Mutating a nanobody against a PRC-barrel protein

The target was a PRC-barrel domain-containing protein from Sphingomonadaceae, possibly a single domain of it, with this sequence: MTDIVSEYRHDLIASDRVEGTVVYNRQGDKLGKISHFMVDKRSGQVRYALLSFGGFLGMGHVHYPLPWSMLAYDTDKGGYVIELAREVLEQAPHYLDEDRPAFDDAYGRNVYQYYGLIYPW

Its site combined hydrophobic strand residues (L31, F53, V62 and Y64) with a greasy loop bearing F56, L57 and M59. Charge came from target D29, K30 and K33, and from R86 and E90 on a helix.

The starting binder was a 119-residue nanobody, numbered here sequentially and not by an antibody scheme: QLQLVETGGGLVKPGGSLRLSCVVSGFSISWSYMAWVRQAPGKELEWVSSILSISLLTYYEDSVKGRFTISTDNAKNTLYLQMSSLKPEDTAVYYCARYGIVEEEIDYWGQGTQVTVSS

All structures and outcomes below were computed, and none was checked by experiment. Each variant was built from and compared with the reference, meaning the best design so far.

The first variant changed I to K at position 54, in CDR2, and its predicted engagement with the target faded. The isoleucine had rested against target F53 and E90, whereas the lysine variant could not be placed reliably. Lysine might have paired with the glutamate, but putting a charge beside the phenyl ring plausibly cost more.

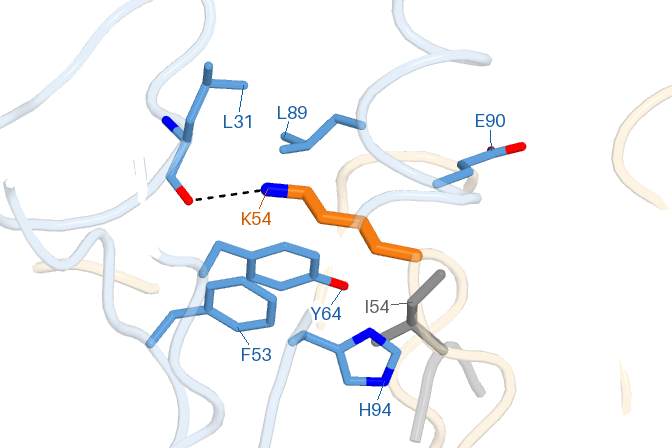
I to K at position 54 is shown near target F53 and E90, with the old side chain gray, the new one orange and target residues blue. In every panel, a dashed line is a polar contact in that particular model; the description keeps to bonds found in a majority of the models.

Changing Y to W at position 99, in CDR3, left the nanobody an equally good binder in the prediction. Both rings lay against target F56 and L57, and binder framework residue W47 gained contact with target L57. The larger ring brought no evident benefit, so tyrosine stayed.

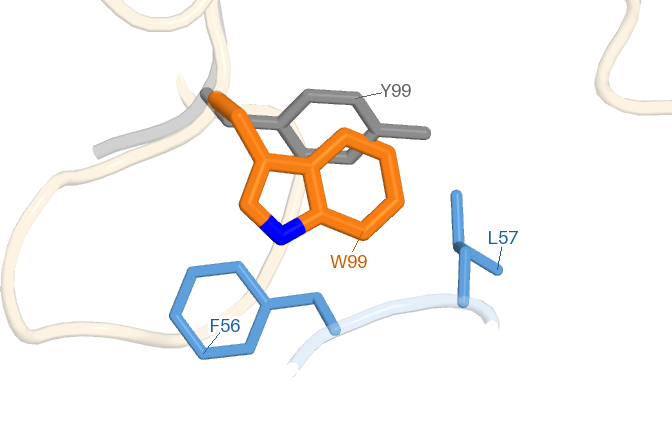
Y to W at position 99 is shown with target F56 and L57.

The form with Y to F at position 59 and E to M at position 104 was predicted to grip the target less tightly. The CDR2 tyrosine had contacted target M59, and the CDR3 glutamate target F56. No dependable binding geometry emerged, and the cost could have come from losing the hydroxyl, the charge or both.

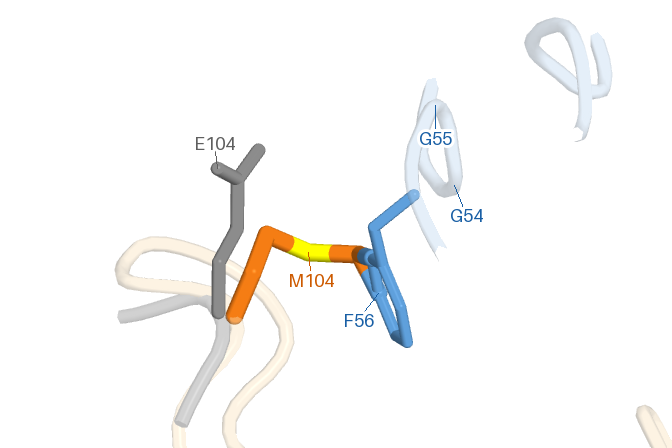
E to M at position 104 is shown with target G54, G55 and F56.

Under I to V at position 101, in CDR3, the modelled interface became neither stronger nor weaker. Valine, one carbon smaller, kept the contacts with target K30, L31 and F53 and added G32, while binder W47 reached target L57. The extra carbon seemed dispensable, but the reference was unchanged.

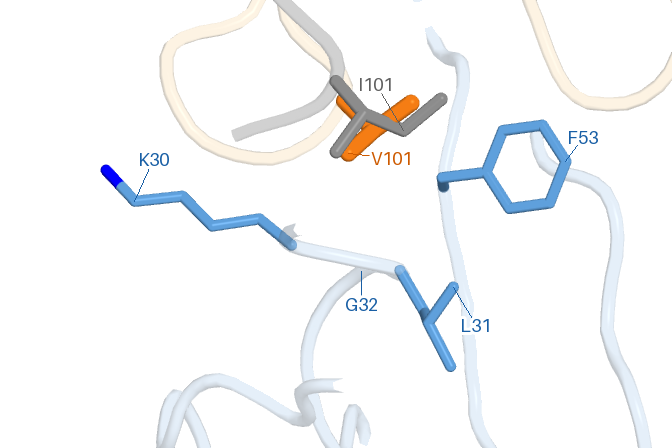
I to V at position 101 is shown with target K30, L31, G32 and F53.

The variant with W to V at position 31, in CDR1, looked like a worse binder than the reference in the prediction. Tryptophan had hydrogen-bonded to the backbone of target L31 and nestled among target L31, L51, F53, Y64, L89 and E90. Valine can neither fill that space nor donate a side-chain hydrogen bond, which may be why the binder's placement became uncertain.

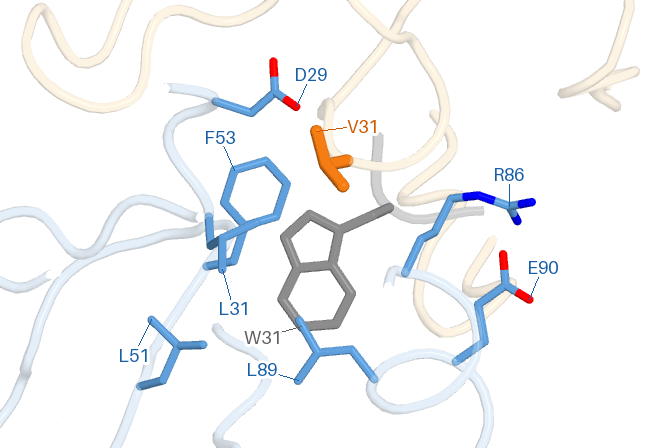
W to V at position 31 is shown with target L31, F53, L89 and E90.

With Y to N at position 99, the binder kept its predicted affinity. The small, polar asparagine only grazed target F56 and gave up the tyrosine's contact with target L57. This suggested that the aromatic ring contributed little overall, although with no gain the mutation was not kept.

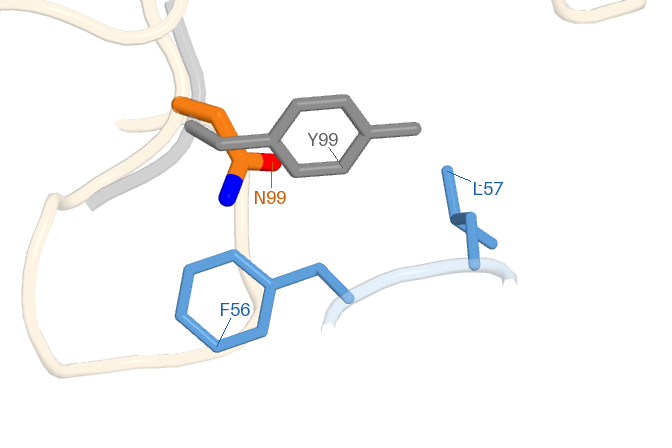
Y to N at position 99 is shown with target F56 and L57.

With S to N at position 28 and I to V at position 101, predicted engagement remained steady. The CDR1 serine had contacted target R86 and hydrogen-bonded to E90, while asparagine merely brushed target D29. Valine met target K30 and G32, without the isoleucine's contacts to L31 and F53.

The binder had shifted. Its S30 traded a hydrogen bond to target E90 for a backbone one with R86, and its W31 exchanged target F53 and the L31 hydrogen bond for packing against D29 and R86. The two arrangements appeared comparable, and the reference stood.

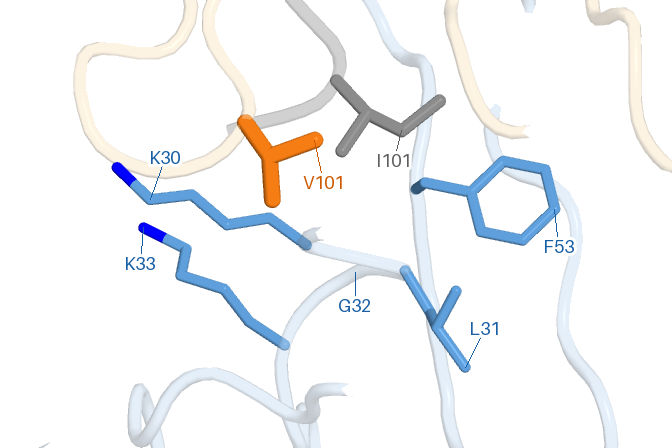
I to V at position 101 is shown with target K30, G32 and F53.

Changing S to T at position 30, in CDR1, left a weaker predicted binder. Serine had hydrogen-bonded to target E90. Threonine retains a hydroxyl, so its added methyl may have crowded the site or turned that hydroxyl away, but the complex was too uncertain to tell.

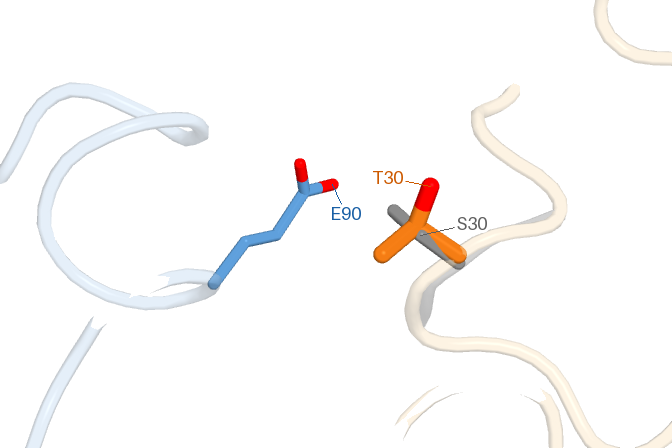
S to T at position 30 is shown near target E90, with the variant laid onto the reference's pose.

The form with W to F at position 31 and Y to L at position 99 gripped less tightly in the prediction. It had no well-defined position on the target. Phenylalanine lacks the ring NH available to bond with the backbone of target L31, and leucine replaced the ring beside target F56 and L57. Either mutation could have been responsible.

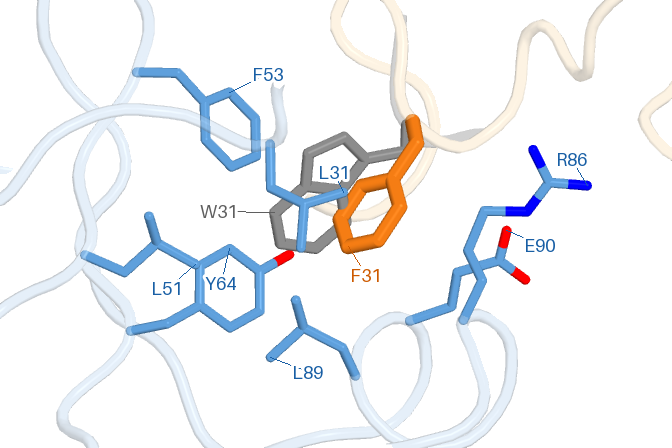
W to F at position 31 is shown with target L31, F53 and Y64.

Under L to W at position 57 and E to Y at position 104, the computed interface became far weaker. The CDR2 leucine had touched target L96, and the glutamate target F56. Bulky aromatics may have been hard to accommodate, but no trustworthy structure emerged and their effects could not be separated.

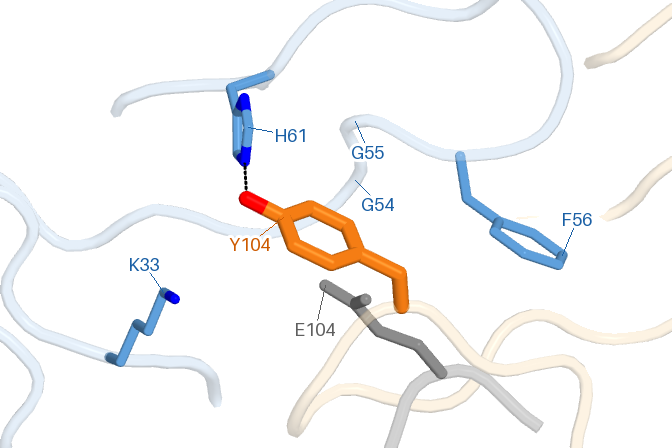
E to Y at position 104 is shown with target K33, F56 and H61.

The variant with Y to I at position 99 looked like a better binder than the reference, as modelled. Isoleucine kept the packing against target F56 and let go of target L57. Since tryptophan and asparagine had both been neutral, size alone was a poor explanation; a hydrophobic side chain branched close to the backbone perhaps fitted best. This variant became the reference.

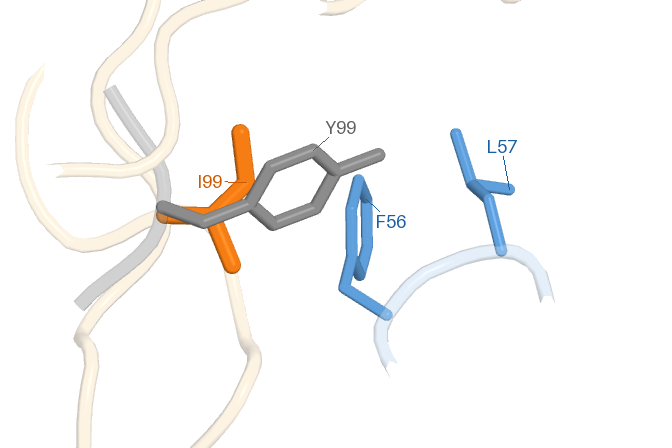
Y to I at position 99 is shown with target F56 and L57.

With S to N at position 50, in CDR2, the binder held on to its predicted affinity. Both side chains only skimmed target F56, L57 and M59. Exchanging one small polar group for another probably offered this hydrophobic loop nothing, and serine was retained.

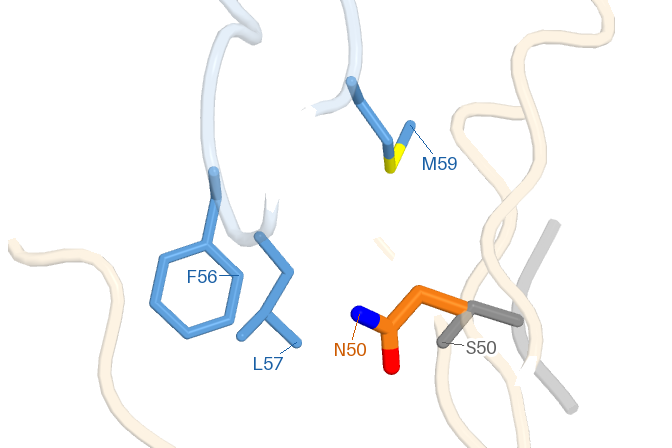
S to N at position 50 is shown with target F56, L57 and M59.

With S to D at position 28 and Y to E at position 33, both in CDR1, predicted engagement intensified. In the current reference, the serine only brushed target R86 and E90, and the tyrosine lay against target G54, F56 and M59. Afterwards, aspartate sat near the like-charged target D29, and glutamate made just glancing contact with target G54 and F56.

Those local changes did not explain the gain, which may have come from adjustments elsewhere. Binder I54 gained target Y64, and binder S55 gained target F53. Binder I101 exchanged target L31 and F53 for G32, while binder V102 lost target V22. Both mutations were carried forward, with neither individually credited.

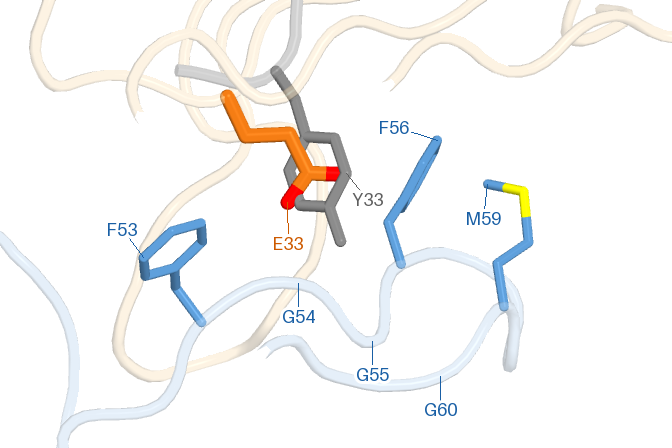
Y to E at position 33 is shown with target G54, F56 and M59.

The form with V to Y at position 102, in CDR3, had a looser predicted grip. Valine had made a backbone hydrogen bond with target K33, whereas tyrosine scarcely reached target G20 and K33. The larger side chain probably displaced the main chain, a way in which even a backbone bond can depend on residue choice.

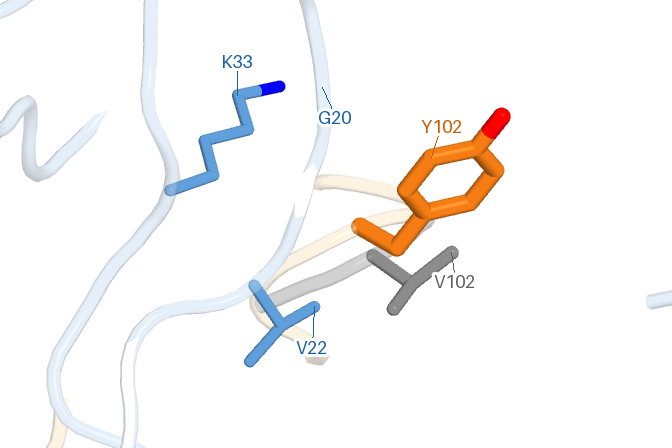
V to Y at position 102 is shown with target G20, V22 and K33.

Under I to V at position 101, now made in the updated reference, the modelled interface became stronger. Both residues contacted target K30 and G32, but binder S55 gained packing against target Y64. The mutation had been neutral in the starting design, so the smaller side chain may have helped CDR2 settle only alongside the intervening mutations. Valine joined the reference.

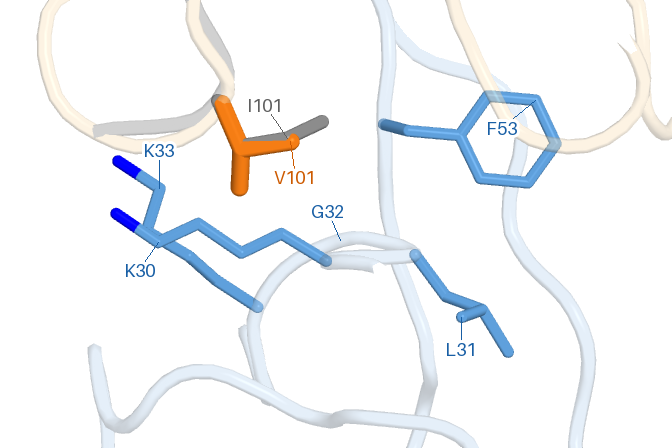
I to V at position 101 is shown with target K30, G32 and K33.

The variant with W to N at position 31 looked like a far worse binder in the prediction. By now the tryptophan lay against target D29, L31 and R86. Asparagine kept target D29 and hydrogen-bonded to R86, but lost L31. Together with the earlier valine result, this suggested that the broad ring surface mattered more than an added polar bond.

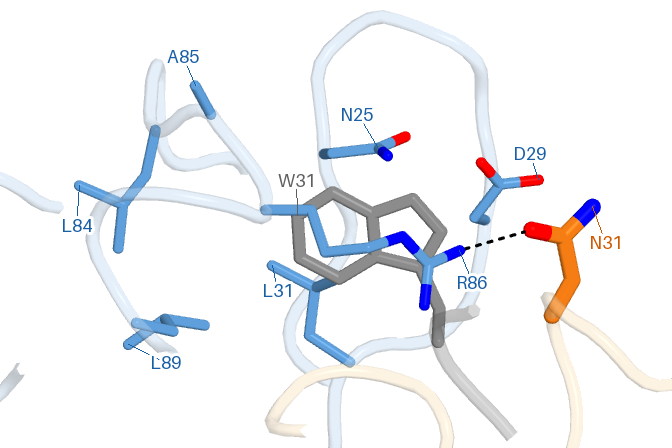
W to N at position 31 is shown with target D29, L31 and R86.

With D to N at position 28, the binder kept its computed affinity. Asparagine removed the like-charge pairing with target D29 and touched it only lightly, while binder W31 gained a hydrogen bond to that residue. The charge at position 28 thus seemed neither necessary nor costly, and aspartate stayed.

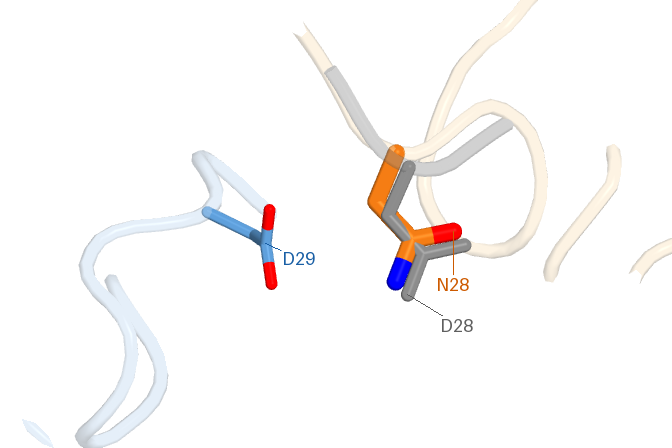
D to N at position 28 is shown with target D29.

With I to L at position 99, predicted engagement faded sharply. Leucine still lay against target F56, but binder I54 lost target L31, and binder S55 lost target F53 and Y64. New contacts from binder S30, W31 and I54 to target R86, L89 and E90, respectively, apparently did not compensate. These isomers differ in where they branch, so shape at position 99 may have influenced how the whole binder sat.

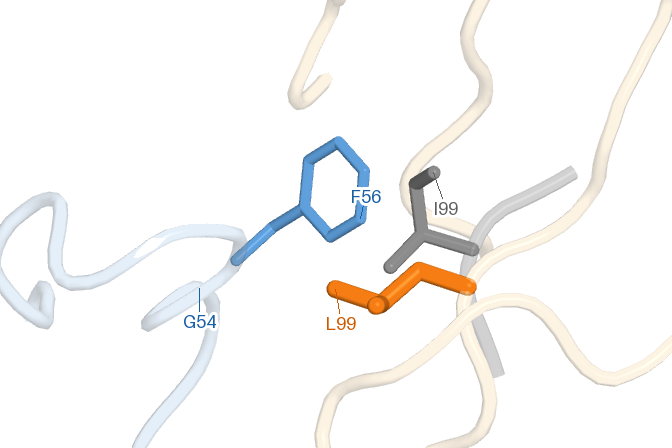
I to L at position 99 is shown with target G54 and F56.

The best design overall carried S to D at position 28, Y to E at position 33, Y to I at position 99 and I to V at position 101. It had a confidently modelled interface and was predicted to be far better than the start. Its sequence was: QLQLVETGGGLVKPGGSLRLSCVVSGFDISWSEMAWVRQAPGKELEWVSSILSISLLTYYEDSVKGRFTISTDNAKNTLYLQMSSLKPEDTAVYYCARIGVVEEEIDYWGQGTQVTVSS

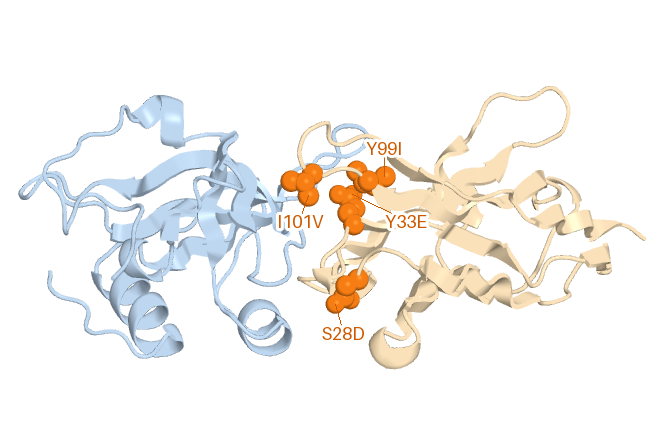
The final complex is shown with the target pale blue, the binder pale orange and side chains that differ from the start as orange spheres.

The predictions favored a binder with tryptophan at position 31 against target L31 and R86, and hydrophobic isoleucine at 54 among target L31, F53, Y64 and L89. In CDR3 they favored compact side chains branched near the backbone: isoleucine at 99 on target F56, valine at 101 by target K30 and G32, and valine at 102 for the backbone bond with target K33. Binder W47, Y59 and I106 helped cover the hydrophobic loop. Binder E104 formed a salt bridge with target K33 and a hydrogen bond with H61, although it was never mutated alone.

The acidic residues at binder positions 28 and 33 were favored as a pair, and positions 28 and 50 tolerated asparagine. The predictions argued against a small residue at 31, lysine at 54, threonine at 30, leucine at 99 and tyrosine at 102, and against the paired mutations that replaced E104 along with binder L57 or Y59. Overall, they favored a close fit of shape over added bulk.